The starting design is a 75-residue helical minibinder, modelled against a viral zinc ribbon domain-containing protein. All structures and effects on binding described here come from a structure prediction model, and none from a laboratory experiment.

Target sequence: MKDIKETIKMDTHWANQYYKNRKNELDNYENDPYKEGRVRSQECKTCFYLRNGLAMQAFTEYECKHCKKGCMHHNSRTPKYCPDCSTDLKACQKCGAEMD

Starting design: NPPPPIDYPAVVRAALEGRARRALRLVRAYSTEKLRLVAQAFRSLARSYDADGYDRNARNVAEFVRTLEEFIRRQ

Folding the sequences together gives this model.
Amino acid sequence: MKDIKETIKMDTHWANQYYKNRKNELDNYENDPYKEGRVRSQECKTCFYLRNGLAMQAFTEYECKHCKKGCMHHNSRTPKYCPDCSTDLKACQKCGAEMD
Amino acid sequence: NPPPPIDYPAVVRAALEGRARRALRLVRAYSTEKLRLVAQAFRSLARSYDADGYDRNARNVAEFVRTLEEFIRRQ
């Protein structure tokens, strides 16, 4: 028989874990500890540290919004630009914001 | 009849296991145009692993990409 107090304790644990994870993401955004790899991937700090939610592991075709070429990405969170255009524009591959 | 869809989970698994030739075997029957898209997608996967610090996974996927790109070039 499940004790309501134990249920509340478990739910409290997961609520606290969610807060800790969010705080860690904000700390990483501010400190940018993985900057070298992030910049190689052409992702801005917001996309790399704060928009890291779940994506379906479904290889997905997309069209680059700048050069209009057909491209393919390894998951369902398709980028706005292809790698070459992202580099040329100095814009985040995923969202199009200025690279930081 | 059009070829069946690529089994991407199987290709990913083979690449991550360091079995670049097995991964190639799973895709080599498809058109050169399709293979270039596959190579681009797996390159993005390798870059994602590299950025997240999964160095072995990044290396193994990159090896498959190199193997696939060489195959495309010889077509």
């Amino acid at each position: 028989m499940k004790d309501i107090k134990e249920t509340i304790k478990m739910d409290t644990h997961w609520a606290n874990q969610y807060y800790k994870n969010r705080k860690n993401e904000l700390d990483n955004y501010e400190n940018d500890p993985y900057k070298e790899g992030r910049v190689r991937s052409q992702e801005c700090k917001t996309c790399f540290y704060l928009r890291n939610g779940l994506a379906m592991q479904a290889f997905t075709e997309y069209e680059c919004k700048h050069c209009k070429k057909g491209c393919m990405h390894h998951n369902s969170r398709t980028p706005k630009y292809c790698p070459d255009c992202s580099t040329d524009l100095k814009a985040c591959q995923k969202c199009g914001a200025e690279m930081d | 009849n059009p070829p069946p869809p690529i089994d991407y989970p199987a290709v990913v698994r083979a690449a991550l296991e360091g079995r670049a030739r097995r991964a190639l075997r799973l895709v080599r029957a498809y058109s050169t145009e399709k293979l270039r898209l596959v190579a681009q997608a797996f390159r993005s996967l390798a870059r994602s692993y590299d950025a997240d610090g999964y160095d072995r996974n990044a290396r193994n996927v990159a090896e498959f990409v190199r193997t696939l790109e060489e195959f495309i070039r010889r077509q």

The binder lays its third helix across the target. Its K34 forms a salt bridge with target E61, L37 and Q40 lie along target C71 and M72, and A41 sits against target F59, M72 and H73. Further along, binder S44 and L45 engage target H74, D50 pairs with target R40, and A51 rests on target G37 and F48. Binder F42, together with Y8 and V12 from the first helix, also meets the ring of target F59.

The first variant is A41->W, replacing the third-helix alanine that touches target F59, M72 and H73. Predicted affinity decreases sharply. The model cannot place the binder with confidence, possibly because a bulky indole does not fit where a methyl group sat.

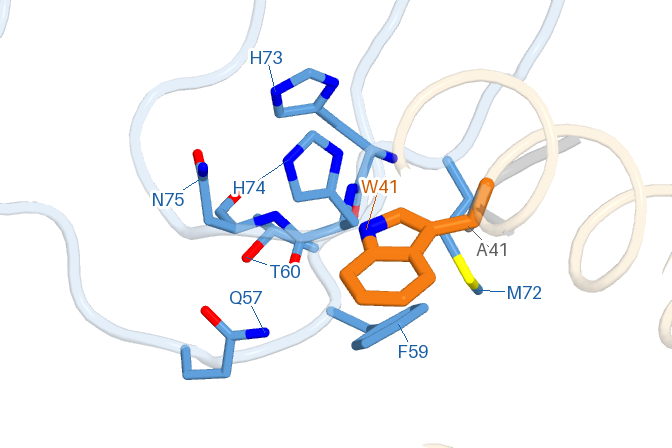
A41->W laid onto the earlier design's pose, with the old side chain in gray, the new one in orange, and target residues including F59, M72 and H73 in blue. Dashes in these pictures mark polar contacts in a single prediction; the text goes by what most predictions agree on, which may be fewer bonds.

L45->Q changes a leucine whose side chain leans on target H74 and whose backbone hydrogen-bonds to it. By the model, this variant is less likely to bind. No reliable pose emerges, but a polar amide may be a poor substitute for leucine's hydrocarbon surface against the histidine.

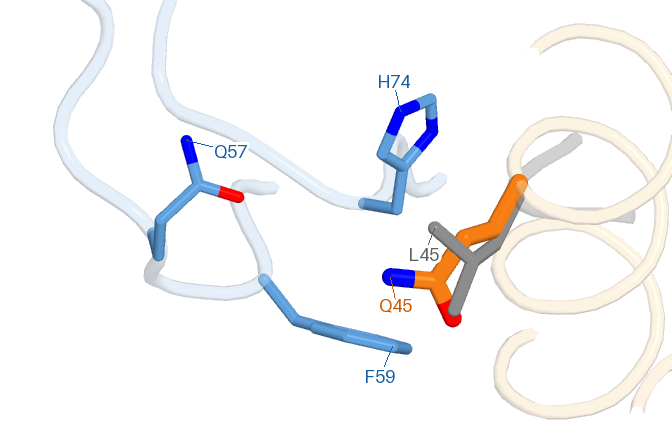
L45->Q beside target Q57, F59 and H74.

A41->Y puts a phenol ring in place of the methyl group facing target F59, M72 and H73. The change is computed to be strongly unfavorable, and the binder's placement is uncertain. As with tryptophan, crowding is the likely cause.

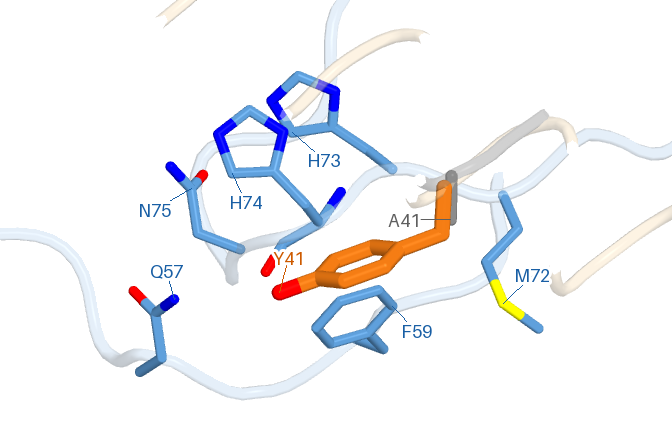
A41->Y laid onto the earlier design's pose, near target F59, M72, H73 and H74.

One helical turn earlier, L37->W replaces the leucine lying against target C71 and M72. Predicted affinity falls steeply, and the model settles on no dependable arrangement. This stretch of target strand may accommodate a compact aliphatic group more easily than a broad, rigid ring system.

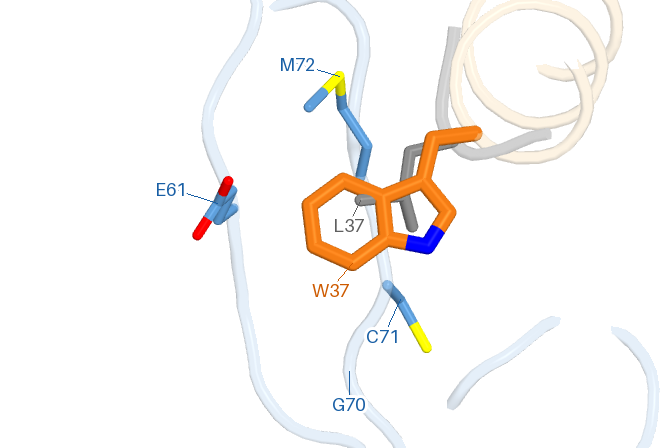
L37->W with target E61, G70, C71 and M72.

L45->V shortens the side chain resting on target H74 while keeping it nonpolar. The model finds this variant much less likely to bind and gives no trustworthy pose. Hydrophobic character alone seems insufficient here: valine has less reach than leucine, and its branch next to the backbone suits a helix less well.

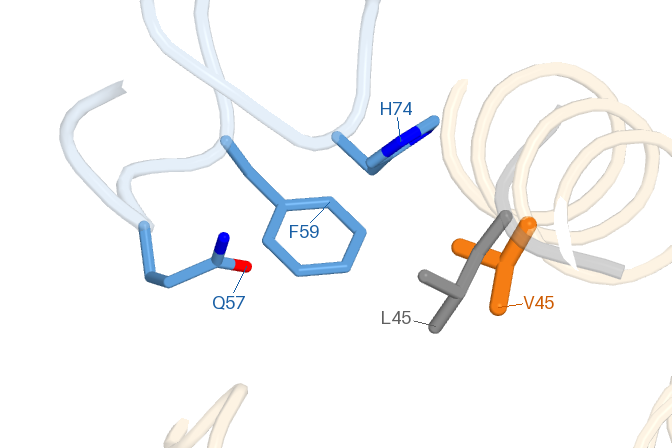
L45->V near target Q57, F59 and H74.

A41->Q brings a flexible, polar side chain to the alanine's site against target F59, M72 and H73. The result is a large decrease in predicted affinity, with the binding geometry left unresolved. Flexibility apparently does not make up for the added volume.

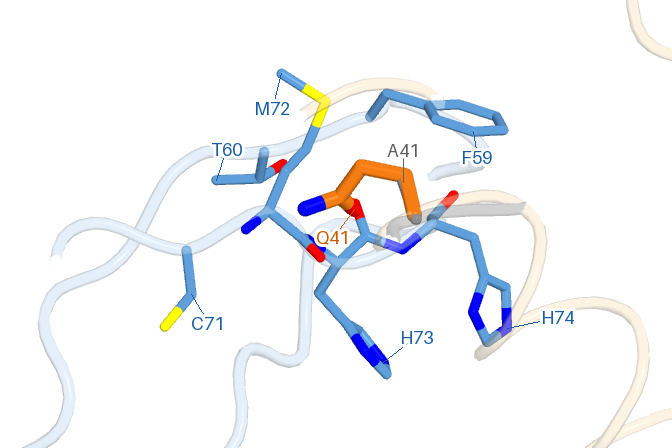
A41->Q laid onto the earlier design's pose, among target F59, T60, M72 and H73.

In the first helix, Y8->L exchanges the tyrosine that contacts target F59 for an aliphatic residue. This is computed to be highly unfavorable. The pose is too uncertain to read contacts from, though leucine plausibly lacks the reach or the aromatic surface that tyrosine offers the phenyl ring.

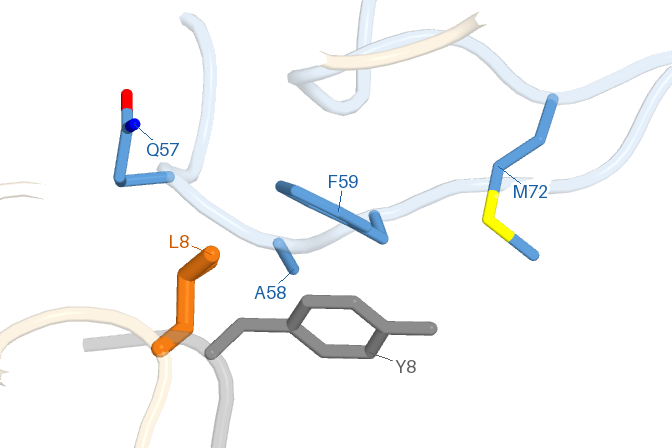
Y8->L with target Q57, A58, F59 and M72.

A41->G removes the methyl group that meets target F59, M72 and H73. Predicted affinity increases. Glycine only grazes those residues and target H74, while binder S44 gains a hydrogen bond to the H74 backbone. Losing the side chain probably lets the helix settle closer, enough to outweigh glycine's usual cost to helix stability. This variant replaces the starting sequence as the working design.

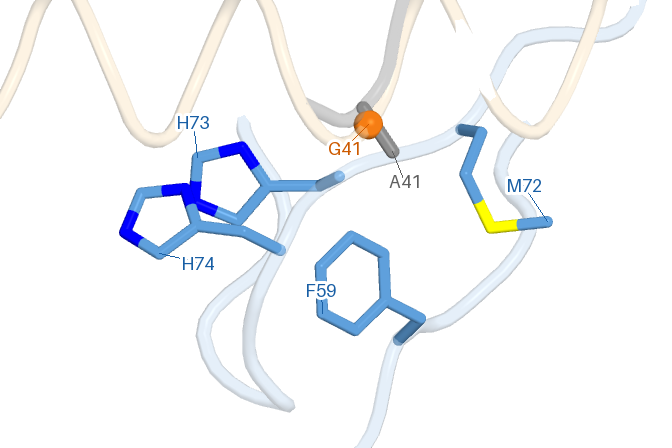
A41->G facing target F59, M72, H73 and H74.

On that background, L45->N swaps the leucine against target H74 for a polar residue of similar shape. Binding becomes far less likely, by the model. Asparagine keeps both the backbone hydrogen bond and the contact with H74, so the contacts do not explain the loss. Taken with glutamine and valine, it suggests that the position benefits from leucine's combination of nonpolar surface and helix preference.

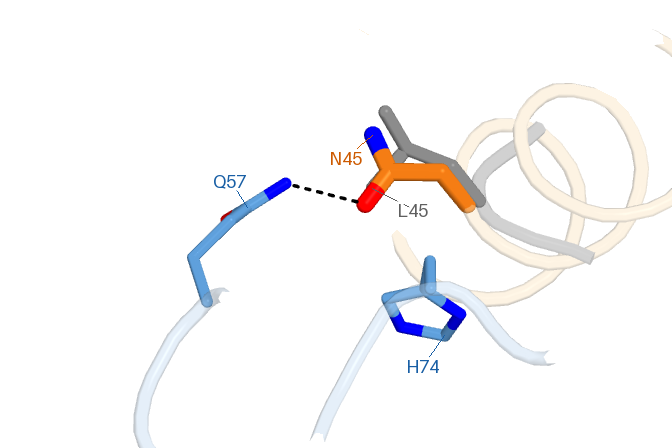
L45->N beside target Q57 and H74.

G41->N adds a short amide where glycine lightly brushes target F59, M72, H73 and H74. Predicted affinity drops greatly, and the model loses confidence in how the chains meet. The side chain probably obstructs the close approach that glycine allows.

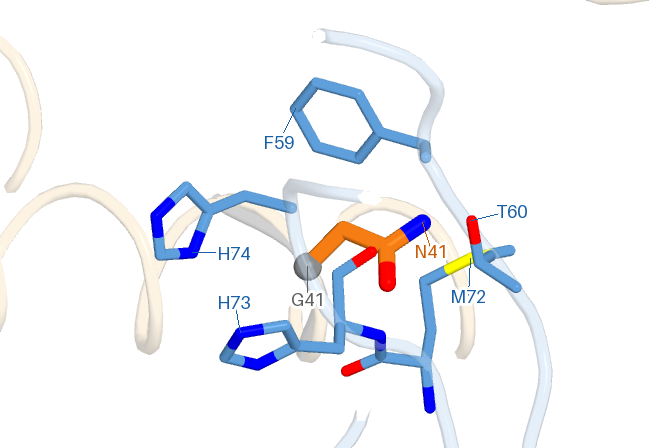
G41->N laid onto the earlier design's pose, with target F59, T60, M72, H73 and H74.

S44->Q lengthens the third-helix residue that hydrogen-bonds to both the side chain and the backbone of target H74. The computed effect is strongly unfavorable. Glutamine makes only glancing contact with target H74, P83 and Q93. The serine's hydrogen bonds are gone, as is the one from the backbone of binder L45. A short hydroxyl seems to match the distance to this loop, which a longer amide overshoots.

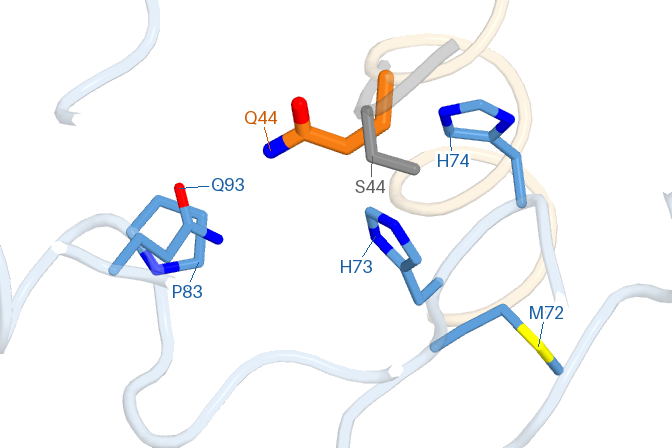
S44->Q with target M72, H73, H74, P83 and Q93.

F42->W enlarges the third-helix aromatic residue that sits against target F59. Predicted affinity decreases by a wide margin. Tryptophan still contacts F59, but binder L45 loses its backbone hydrogen bond to target H74. The larger ring may shift the helix, preserving its own contact at a neighbor's expense.

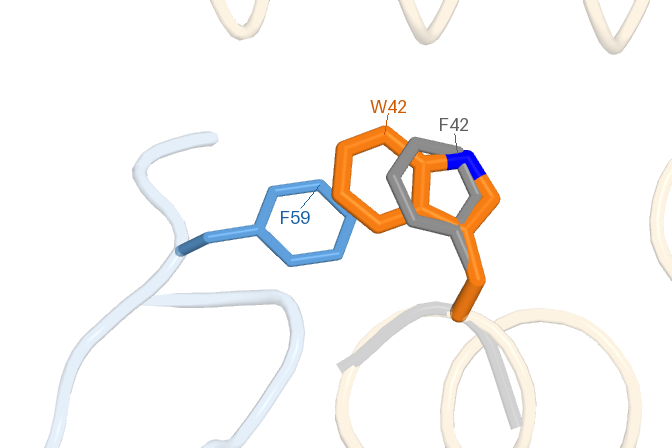
F42->W next to target F59.

Q40->M replaces a glutamine that, in the working design, hydrogen-bonds to the backbone of target M72. The model rates this variant more likely to bind. Methionine gives up that bond and lies against target C71 and M72. Its flexible, nonpolar chain probably suits these sulfur-containing residues, while the hydrogen bond may have been worth little in competition with water. The working design now carries M40 as well as G41.

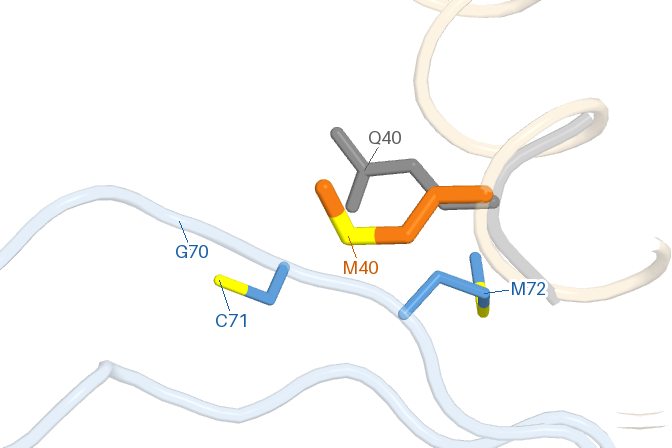
Q40->M alongside target G70, C71 and M72.

G41->D introduces a carboxylate at the glycine that skims target F59, M72, H73 and H74. A large loss of predicted affinity follows, with no well-defined pose. Besides taking up room, aspartate would probably have to shed water from its charge in a tight, partly nonpolar site.

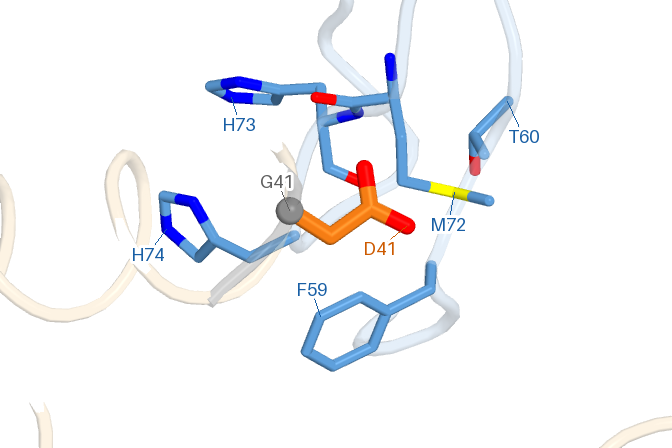
G41->D laid onto the earlier design's pose, near target F59, T60, M72, H73 and H74.

G41->S gives the same glycine, in faint contact with target F59 and M72 through H74, a small hydroxyl-bearing side chain. The change is computed to be very unfavorable. Serine presses against target F59, M72 and H73 much as alanine did, and binder M40 loses its contact with target M72. Even this small group may prop the helix away from the strand, so more contact at one position need not improve the interface.

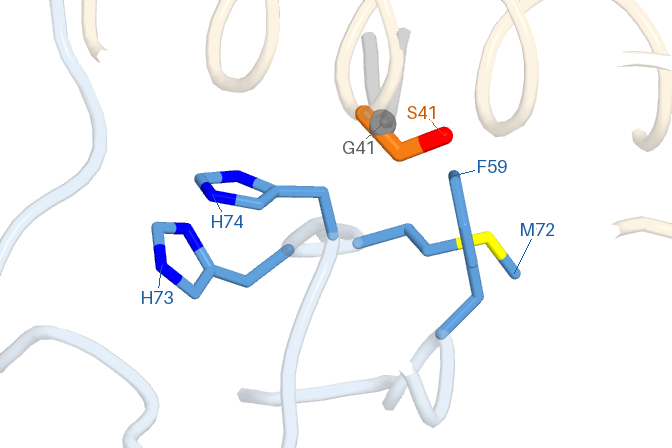
G41->S facing target F59, M72, H73 and H74.

Toward the far end of the third helix, D52->Y replaces an aspartate that only just reaches target F48. Predicted affinity increases. The tyrosine rests against F48, and its aromatic ring is probably a better partner for that nonpolar side chain than a short, charged group. The change joins the working design.

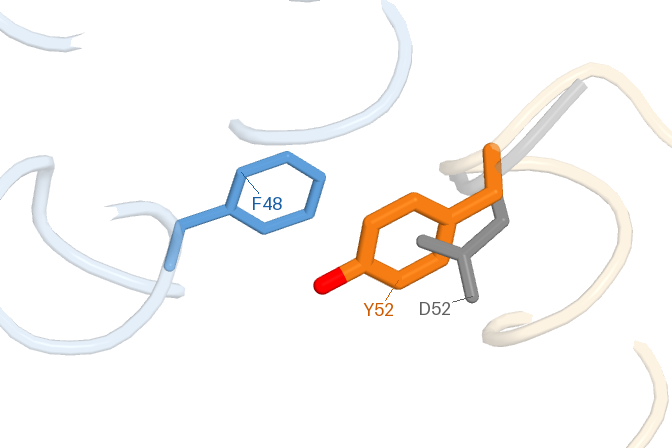
D52->Y beside target F48.

The best design overall combines A41->G, Q40->M and D52->Y. By the model, it is much more likely to bind than the starting design, and its interface is predicted with confidence.

Final design: NPPPPIDYPAVVRAALEGRARRALRLVRAYSTEKLRLVAMGFRSLARSYDAYGYDRNARNVAEFVRTLEEFIRRQ

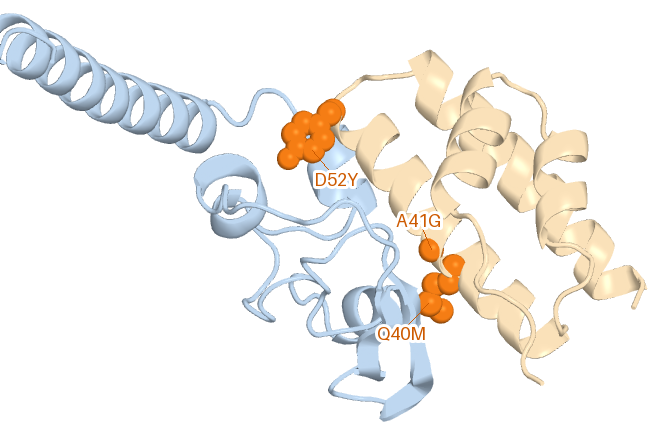
The whole final complex, with the target in pale blue, the binder in pale orange, and side chains that differ from the start as orange spheres.

The predictions favor a helix that can lie close to target F59 and the segment from C71 to H74. Binder position 41 does best with glycine, followed by alanine, and every larger residue tried there is strongly disfavored, whether aromatic, polar or charged. Beside it, leucine at 37 and methionine at 40 supply nonpolar surface for the target strand. In the final complex both touch target C71, and L37 also covers M72. Target H74 is best served by a short hydrogen-bonding serine at 44 and a leucine at 45.

The target's phenylalanines favor aromatic and other nonpolar partners. Binder Y8, V12 and F42 gather around target F59, with Y8 also reaching target M72, while binder A51 and Y52 cover target F48. The salt bridges from binder K34 to target E61 and from binder D50 to target R40 persist, although no variant tests their contribution, or that of V12 or A51. The predictions argue against adding bulk at binder position 41, tryptophan at 37 or 42, leucine at 8, glutamine at 44, and an amide or valine at 45.